Researcher: The target is a glycosyl transferase family 28 C-terminal domain-containing protein from Propionibacteriaceae.
Target sequence: MRTDIVCTIGTDHHQFGRLLDWLDDWLEAHPQYRATTLVQHGQSRPSRLARNQSFMPWAELVEMMANCQVVITHAGPASLFEARAAGHLPICVPRDPGLEEIVDAHQQRFARLLARDELVALCENRADFEAALNRFVTDPASQVVEYDQNRVARTVANLDTIMAEFAAKRTRRRR
Starting nanobody, numbered straight along the chain: QVQLQESGGGLVQPGGSLRLSCAASGTDISLNRMGWYRQAPGKERELVASITPKSNAVYAESVEGRFTISRDNVKNTLYLQMNSLKPEDTAMYYCRDNRKGSWGQGTQVTVSS

Computed backbone of the complex, before any changes:
């Protein structure tokens, strides 16, 4: 069975219904993609319109990403970097601690850093999500990227530096 | 370690056809997304066509309907069939294994009346 869109939201126990709602609303308006969209939803509720799988061996997820047209994911580093290695500019929707989707803002900070380097299509609202998804399904060549492992490593190194600085700053403030 | 060697370019009249080949070694082209790219003088390199391991293809809008990407997994060779060629298709053409590729020397396609 052909899969055009792969959406993975990780295995975090917090619900990520916001992304699933955005995707379900989009699939309501695009019924031709319902049968060819696969959602790996972990501990979140499933999509109402797509094909669903709660958990998937990593090798299977890698194979799905290698063969699909569009990847939608949370801001998990493994999923984002594998999507890029498979040739995708991933649509990245970071979990938001203000919405109780994760314990802190690390996904948002990571996603924003990657977006500055144009490594992801960052979507922090429904309008950006719909625009990115519309563009990528109507012009699939627009989301094909060259993988550059050194560029990814530089971005990851910058994140580690930023996180270390935040940790040091918090320690001084509590003193 | 990965070697991709493009061939099949040449001089052709508008409306003509060419078939490009990309012989691969050091990688199994059946396992990764493969692509054809082109670069005209003074322009940025651009994606022309891409093919997934299960042979799902995408094309740049400018070539859709005229070009076909394919591969032969037994020969470990990627192809680009180019029909209805236009002067705007004149460029150096490169193949790439998305996960493992470096750029080779490419093959020149020249479409002139």
């Amino acid at each position: 069975m052909r899969t055009d869109i792969v959406c993975t939201i990780g295995t975090d126990h917090h619900q990520f219904g916001r992304l699933l709602d955005w995707l379900d609303d989009w699939l309501e308006a695009h019924p031709q993609y319902r049968a060819t969209t696969l959602v790996q939803h972990g501990q979140s509720r499933p999509s109402r319109l797509a094909r669903n799988q709660s958990f998937m061996p990593w090798a299977e997820l890698v194979e799905m990403m290698a063969n699909c047209q569009v990847v939608i994911t949370h801001a998990g580093p493994a999923s984002l970097f594998e999507a890029r290695a498979a040739g995708h500019l991933p649509i990245c929707v970071p979990r938001d601690p203000g919405l109780e989707e994760i314990v802190d803002a690390h996904q948002q900070r990571f996603a924003r850093l990657l977006a500055r380097d144009e490594l992801v299509a960052l979507c922090e609202n429904r309008a950006d999500f719909e625009a990115a998804l519309n563009r990528f399904v109507t012009d699939p060549a627009s989301q094909v990227v060259e993988y550059d492992q050194n560029r990814v490593a530089r971005t990851v190194a910058n994140l580690d530096t930023i996180m270390a600085e935040f940790a040091a700053k918090r320690t001084r403030r509590r003193r | 370690q990965v070697q991709l060697q493009e061939s099949g370019g040449g001089l052709v009249q508008p409306g003509g056809s060419l078939r490009l080949s990309c012989a691969a070694s050091g990688t199994d082209i059946s396992l990764n997304r493969m692509g054809w790219y082109r670069q005209a003088p003074g322009k940025e390199r651009e994606l022309v066509a891409s093919i997934t391991p299960k042979s799902n293809a995408v094309y740049a809008e400018s070539v859709e309907g005229r070009f076909t990407i394919s591969r032969d997994n037994v020969k470990n060779t990627l192809y680009l069939q180019m029909n209805s060629l236009k002067p705007e298709d004149t460029a150096m053409y490169y193949c790439r294994d998305n996960r493992k590729g470096s750029w080779g020397q490419g093959t020149q396609v020249t479409v002139s009346s």

Modeller: Everything here is computed, not measured: a model predicts each structure, and each effect comes from comparing how favourably it rates the interfaces.

Researcher: How would R96I together with G101N change the binder's engagement with the target?

Modeller: Both sit in CDR3. R96 only grazes the target's E146 and Y147, and G101 has no steady contact. The pair is predicted to strengthen engagement, so it becomes the running best. I96 still only grazes E146, while the N101 side chain hydrogen-bonds to the backbone of the target's Y147 and packs against that residue. Glycine has no side chain to do this, which may explain the gain, though the two substitutions aren't separated.

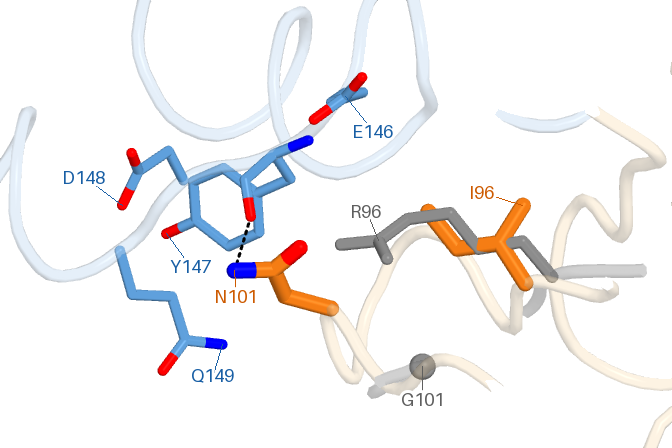
R96I and G101N near the target's E146 and Y147, with the old side chains in gray, the new ones in orange and the target's residues in blue. These views use one predicted model apiece and draw its polar contacts as dashes; the text goes by what most predictions agree on, which may be fewer bonds.

Researcher: Could you advise me whether N101Y weakens or strengthens the grip of this binder on the target?

Modeller: N101 holds the target's Y147 by that hydrogen bond and by packing. Neither, by prediction: the grip is essentially unchanged, and N101 stays. Y101 packs on the target's Y147 and D148 but loses the hydrogen bond, and the binder's R99 no longer packs on A85. Probably the larger aromatic surface roughly offsets what is lost.

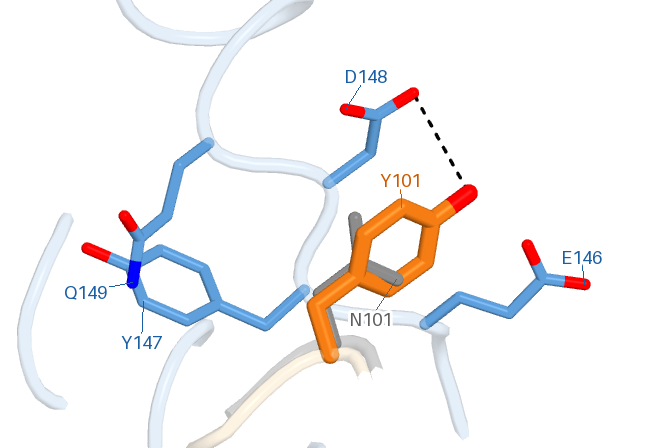
N101Y beside the target's Y147 and D148.

Researcher: Consider Y59F with R99K. Does the pair raise, lower, or preserve binding to the target?

Modeller: Y59, in CDR2, just touches the target's A141. R99, in CDR3, forms a salt bridge with the target's E82 and packs on A85. The pair is predicted to lower binding, so the running best stands. F59 touches A141 as lightly as before, but K99 makes only slight contact with E82, A85 and Y147. Lysine keeps the positive charge without keeping the salt bridge, a likely reason for the drop, though Y59F isn't tested apart.

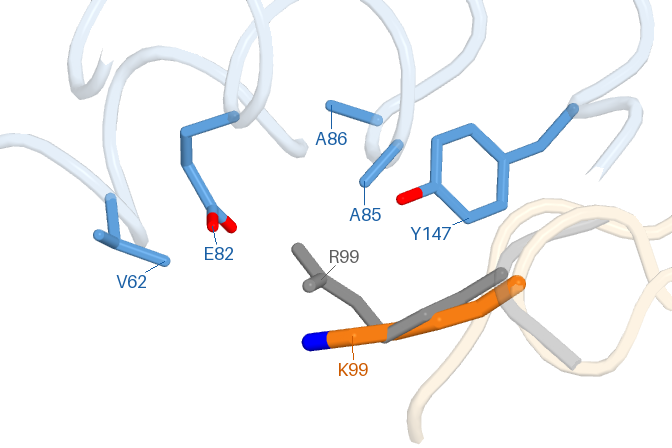
R99K near the target's E82 and A85.

Researcher: Would you expect T52F to help this binder engage the target?

Modeller: T52 is in CDR2 and packs on the target's N67. No, it should hinder engagement, and the predicted loss is large. The running best is kept. The model finds no dependable placement for this design, so there are no new contacts to read. Phenylalanine is much bulkier than threonine and lacks its hydroxyl; either difference may matter.

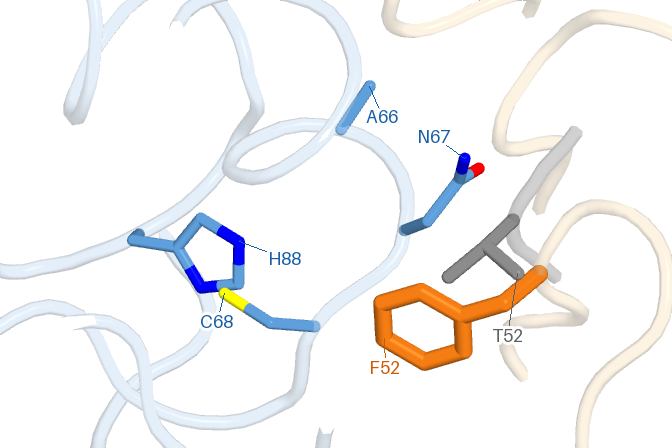
T52F near the target's A66 and N67.

Researcher: Verdict on N56Y?

Modeller: N56, also in CDR2, uses its side chain to hydrogen-bond to the backbone of the target's N67. The substitution is predicted to be beneficial and is carried forward. Y56 gives up that hydrogen bond and packs on the target's R2 and N67. The broad aromatic ring probably offers more contact surface than the small amide, and here a single substitution accounts for the gain.

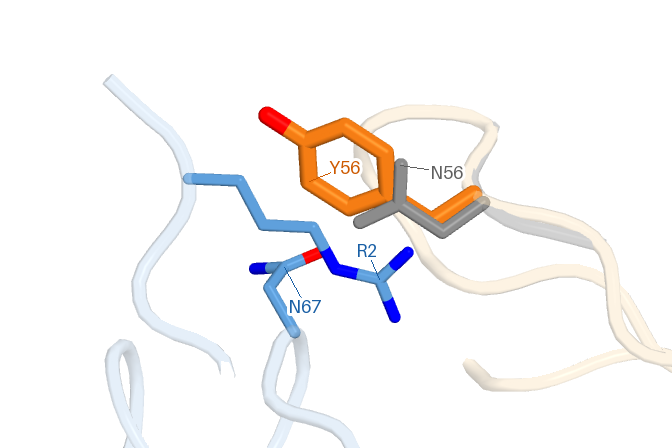
N56Y beside the target's R2 and N67.

Researcher: Is the variant with T52E and R99I worth synthesizing if my goal is tighter binding?

Modeller: In the running best, T52 hydrogen-bonds to the target's N67 and packs on it, while R99 pairs with E82 and packs on A85. No, it probably binds much worse, on these predictions, and is dropped. No trustworthy interface emerges to inspect. Uncharged isoleucine can't form a salt bridge with E82, which may contribute, but the two substitutions can't be told apart.

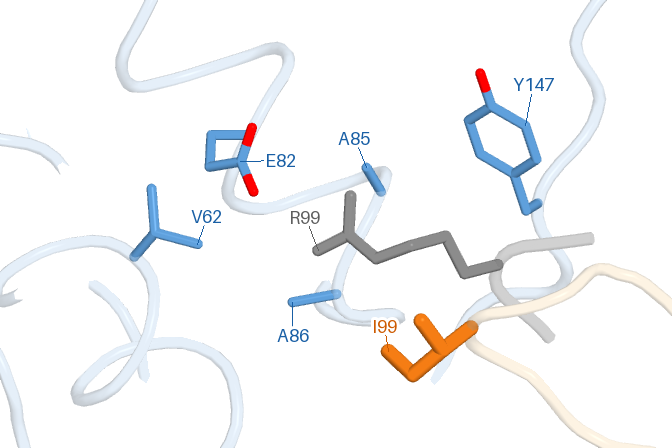
R99I near the target's E82 and A85.

Researcher: How would P53Y, Y56L and N98K change the binder's engagement with the target?

Modeller: P53, in CDR2, packs on the target's A66 and N67, and Y56 covers R2 and N67. N98, in CDR3, lightly touches a stretch of the target from R84 to Y147. Together the three are predicted to weaken engagement greatly, so the running best remains. The binding position is too uncertain to give new contacts. Leucine lacks the aromatic ring of Y56, a possible factor, but the blame can't be divided.

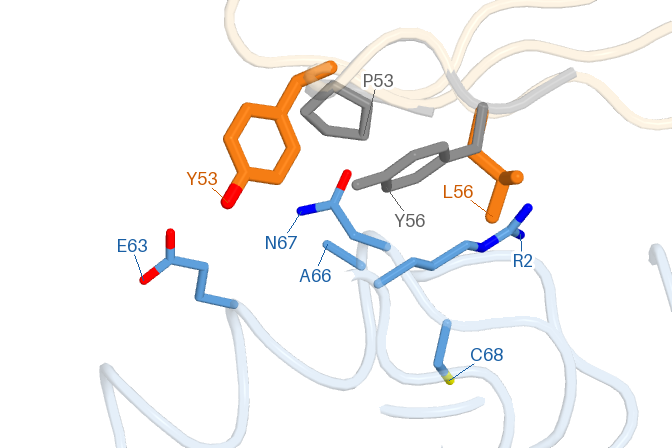
P53Y and Y56L, laid onto the earlier design's pose, near the target's R2, A66 and N67.

Researcher: Does combining Y56N with N101S weaken or strengthen the grip of this binder on the target?

Modeller: Y56 packs on the target's R2 and N67; N101 hydrogen-bonds to the backbone of Y147 and packs there. The combination is predicted to weaken the grip by a wide margin and isn't kept. N56 regains its hydrogen bond to the backbone of N67, and S101 reaches the backbone of Y147 and Q149, also packing on Q149. R33 loses its packing on V144. Losing the aromatic surface at 56 is a likely contributor, since N56Y alone brings a predicted gain, but the share due to N101S is unknown.

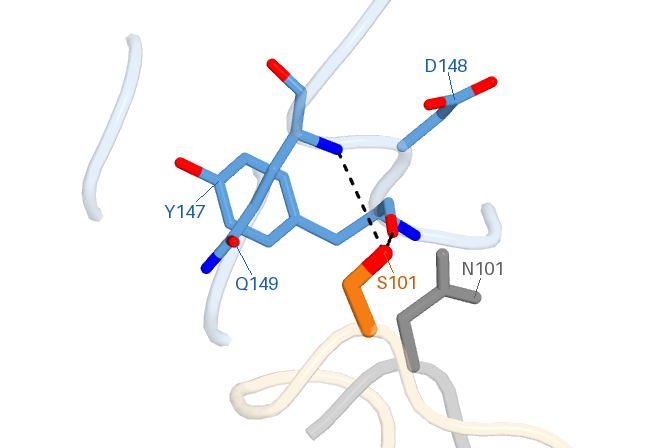
N101S near the target's Y147 and Q149.

Researcher: Consider P53N, N98V and R99Q. Do they raise, lower, or preserve binding to the target?

Modeller: P53 packs on the target's A66 and N67, N98 makes its scattered light contacts, and R99 has its salt bridge with E82 and packing on A85. The prediction is that they lower binding severely; the running best holds. The model can't place this design reliably. Glutamine is uncharged and so can't replace the salt bridge, which may be part of the problem, but three substitutions arrive at once.

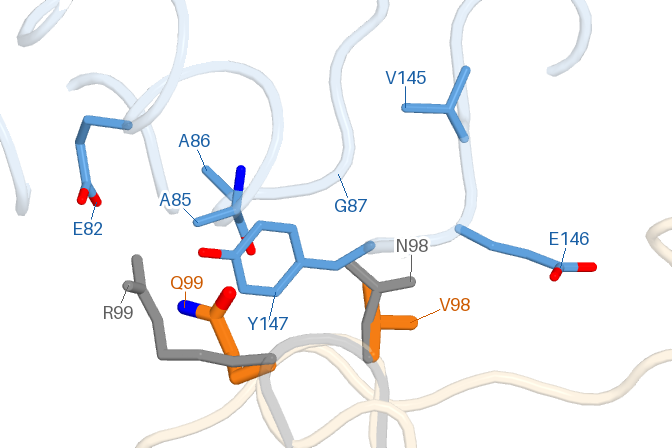
N98V and R99Q, laid onto the earlier design's pose, near the target's E82, A85 and Y147.

Researcher: Would you expect S50L with N101F to help this binder engage the target?

Modeller: S50, in CDR2, only brushes the target's V144, while N101 bonds to and packs on Y147. No, the pair should hinder engagement, with a large predicted drop, and is set aside. L50 still only brushes V144, and F101 packs on E146 and Y147. R33 gains contacts with A66 and C68 but loses V144, and R99 loses its packing on A85. These mixed changes don't explain so large a fall.

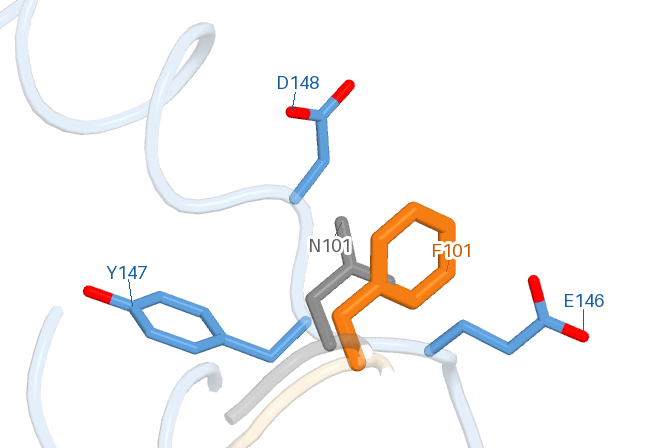
N101F near the target's E146 and Y147.

Researcher: Verdict on T52Y plus P53I?

Modeller: These neighbours both meet the target's N67: T52 by a hydrogen bond and packing, P53 by packing that also takes in A66. The predicted verdict is strongly detrimental, and neither is retained. No settled interface is available for comparison. Tyrosine is far larger than threonine, so crowding is possible, but P53I may matter too.

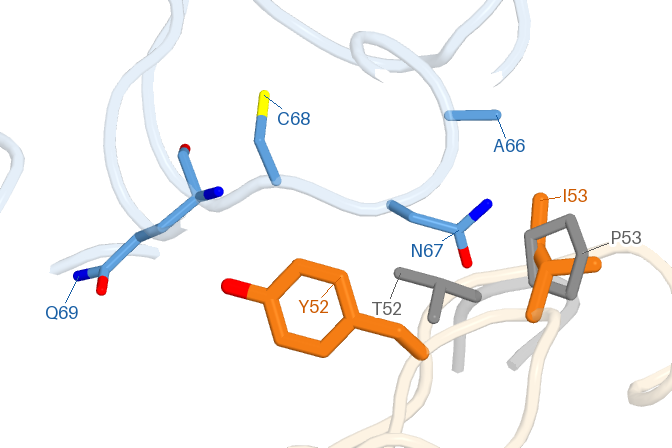
T52Y and P53I near the target's A66 and N67.

Researcher: Is the N98W and N101W variant worth synthesizing if my goal is tighter binding?

Modeller: N98 touches the target lightly, and N101 bonds to the backbone of Y147 and packs on it. No, it probably binds far worse, the predictions say, so the running best is unchanged. Yet W98 packs on V144 and hydrogen-bonds to the backbone of V145, and W101 packs on E146 and Y147 while still bonding to the backbone of Y147. Meanwhile R33 loses V144, R99 loses A85 and W103 loses E146. Two bulky side chains may be displacing useful neighbours.

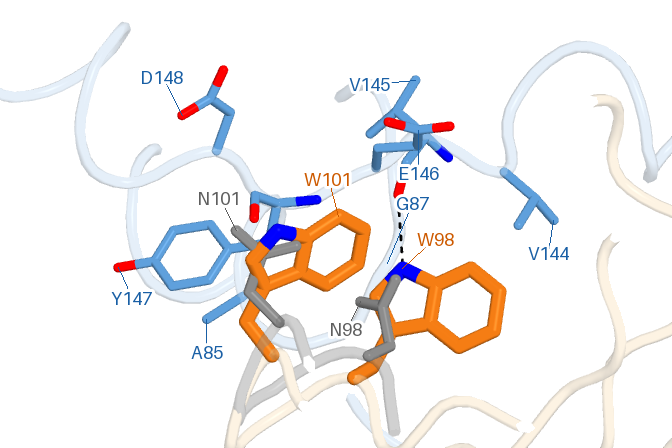
N98W and N101W near the target's V144, E146 and Y147.

Researcher: How would R33D and P53E change the binder's engagement with the target?

Modeller: R33, in CDR1, hydrogen-bonds through its side chain to the backbone of the target's A86 and packs on V144. P53 packs on A66 and N67. The pair is predicted to weaken engagement drastically and goes no further. No credible placement results. Aspartate is shorter than arginine and carries the opposite charge, so it is unlikely to replace those contacts, though P53E may also do harm.

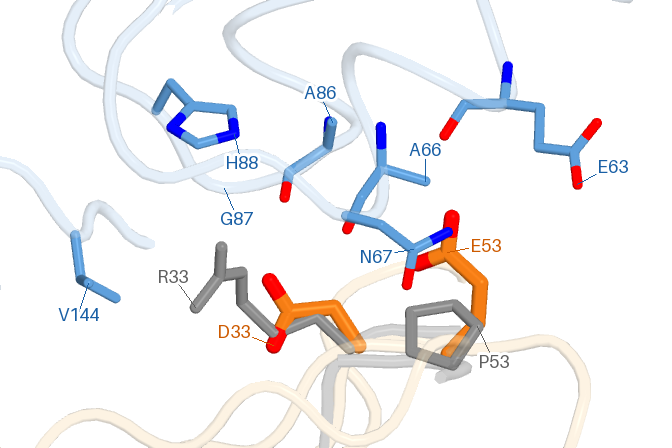
R33D and P53E, laid onto the earlier design's pose, near the target's A66, N67 and A86.

Researcher: Does N98L weaken or strengthen the grip of this binder on the target?

Modeller: N98 has only its light contacts around the target's A85 and Y147. Neither: the predicted grip is about the same, and N98 stays in the running best. L98 packs on V144 and E146 and shares a backbone-to-backbone hydrogen bond with Y147. R33 gains hydrogen bonds to H88 and the backbone of C68 but loses V144; R45 loses its salt bridge with E146, and N101 trades its hydrogen bond for packing on E146. Gains and losses seem to balance.

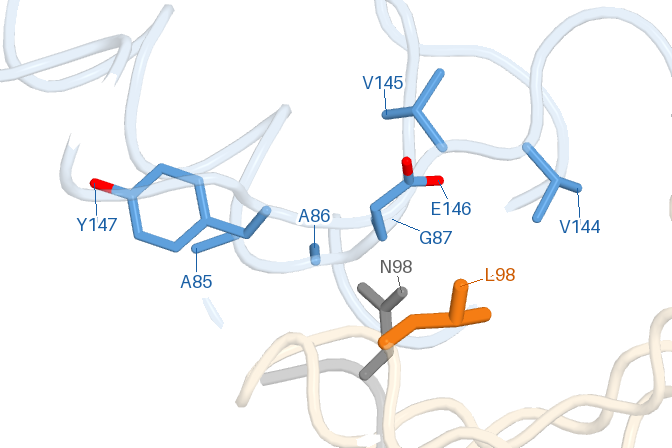
N98L near the target's V144, E146 and Y147.

Researcher: Consider T52N. Does it raise, lower, or preserve binding to the target?

Modeller: T52 hydrogen-bonds to the target's N67 and packs on it. The substitution is predicted to lower binding greatly and is rejected. N52 hydrogen-bonds to the backbone of N67 and C68, but P53 stops packing on N67, and K54 loses both its salt bridge with E63 and its backbone hydrogen bond to N67. Even a modest polar replacement seems to disturb its neighbours.

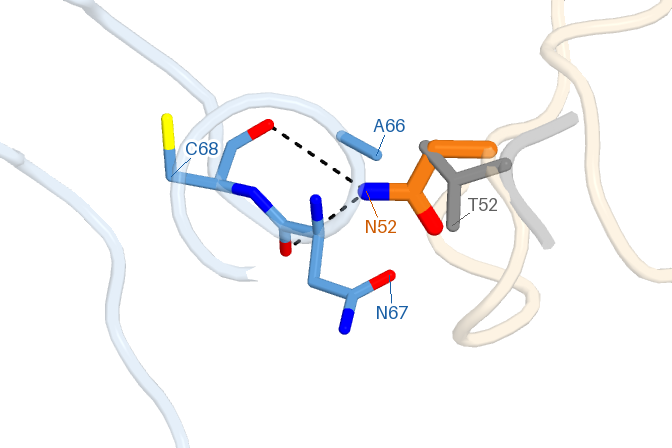
T52N near the target's N67 and C68.

Researcher: Would you expect A57P, N98L and N101Y together to help this binder engage the target?

Modeller: A57, in CDR2, has no steady contact, N98 touches lightly, and N101 holds the target's Y147. Yes, the trio should help, by prediction, and it becomes the running best. P57 still touches nothing steadily. L98 packs on E146 and pairs backbone to backbone with Y147; Y101 packs on E146, Y147 and D148. Y37 gains a hydrogen bond to E146, while R33 loses V144, and R45 and W103 lose E146. Leucine and tyrosine may work better together, since each alone is neutral, but A57P is never tested alone.

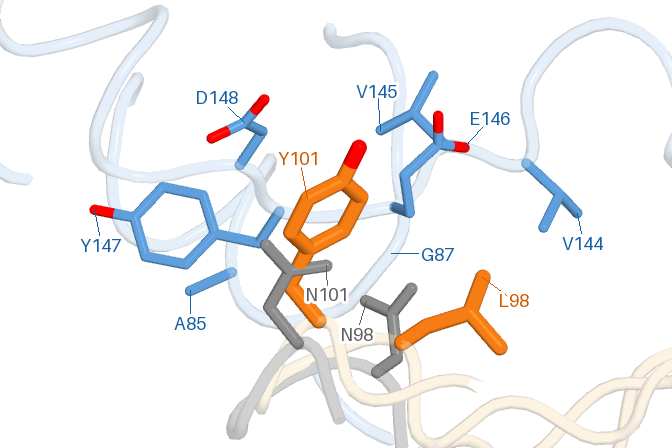
N98L and N101Y near the target's E146, Y147 and D148.

Researcher: Verdict on V58I?

Modeller: V58, in CDR2, packs on the target's P140 and A141. The predicted verdict is neutral, so V58 remains. I58 keeps both contacts and adds V144, while R33 gains hydrogen bonds to H88 and the backbone of C68. The extra contacts bring no predicted benefit, and they don't show why.

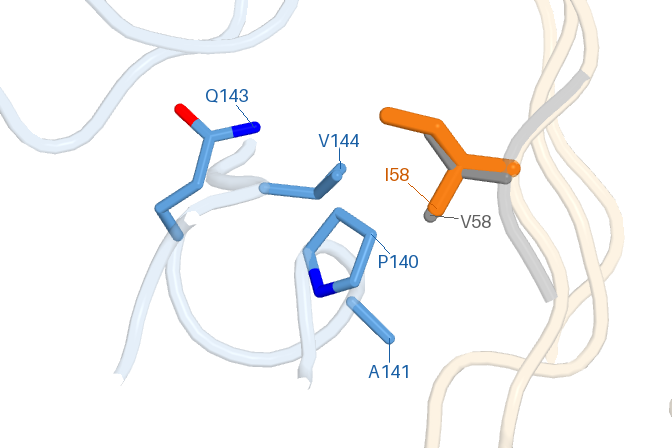
V58I near the target's P140, A141 and V144.

Researcher: Is the variant with T52R, P53H and K54T worth synthesizing if my goal is tighter binding?

Modeller: T52 and P53 both sit against the target's N67, and K54 adds a salt bridge with E63 and a backbone hydrogen bond to N67. No, it probably binds much worse, according to the prediction, and the running best survives. The model offers no firm pose. Threonine can't supply the charge that pairs with E63, a plausible factor among three.

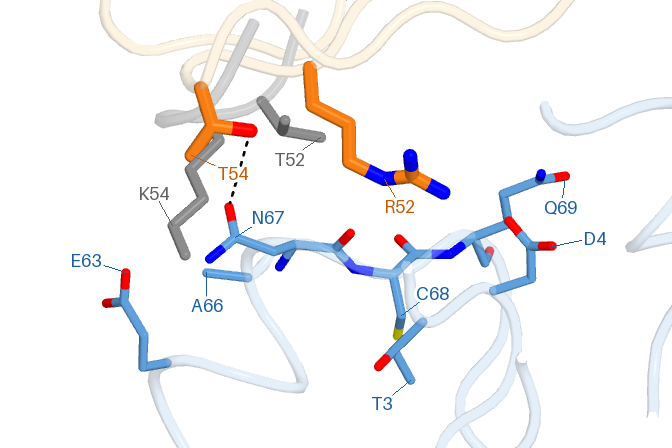
T52R and K54T near the target's E63 and N67.

Researcher: Which design finishes as the overall best?

Modeller: The one that adds A57P, N98L and N101Y to R96I and N56Y. It is predicted to be far better than the start.
Final design: QVQLQESGGGLVQPGGSLRLSCAASGTDISLNRMGWYRQAPGKERELVASITPKSYPVYAESVEGRFTISRDNVKNTLYLQMNSLKPEDTAMYYCIDLRKYSWGQGTQVTVSS

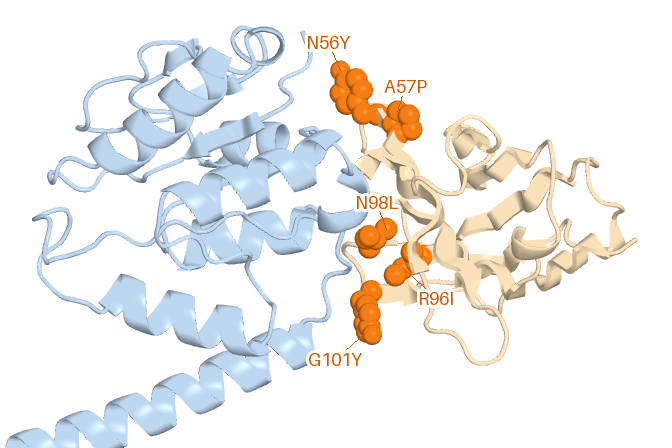
The whole final complex, with the target in pale blue, the binder in pale orange and the side chains that differ from the start as orange spheres.

Researcher: What does this target want from a binder?

Modeller: The predictions favor guarding the CDR2 surface that meets the target's N67. Keep T52: all five replacements fall far, two of them as single substitutions, so neither bulk nor simple polarity rescues the site. Keep P53 and K54 as well, with less certainty, because they change only in company. K54 supplies a positive charge for E63. At 56, favor an aromatic side chain that covers R2 and N67.

In CDR3, keep arginine at 99 for E82; lysine, isoleucine and glutamine all accompany losses, though never alone. Leucine at 98 and tyrosine at 101 suit the E146 to D148 stretch as a pair, with A57P's share unknown. Avoid assuming that more bulk helps there: the paired tryptophans fare badly. R33 is best left as arginine, on the evidence of one combined design. At 58, a modest aliphatic side chain is enough, as valine and isoleucine look equivalent.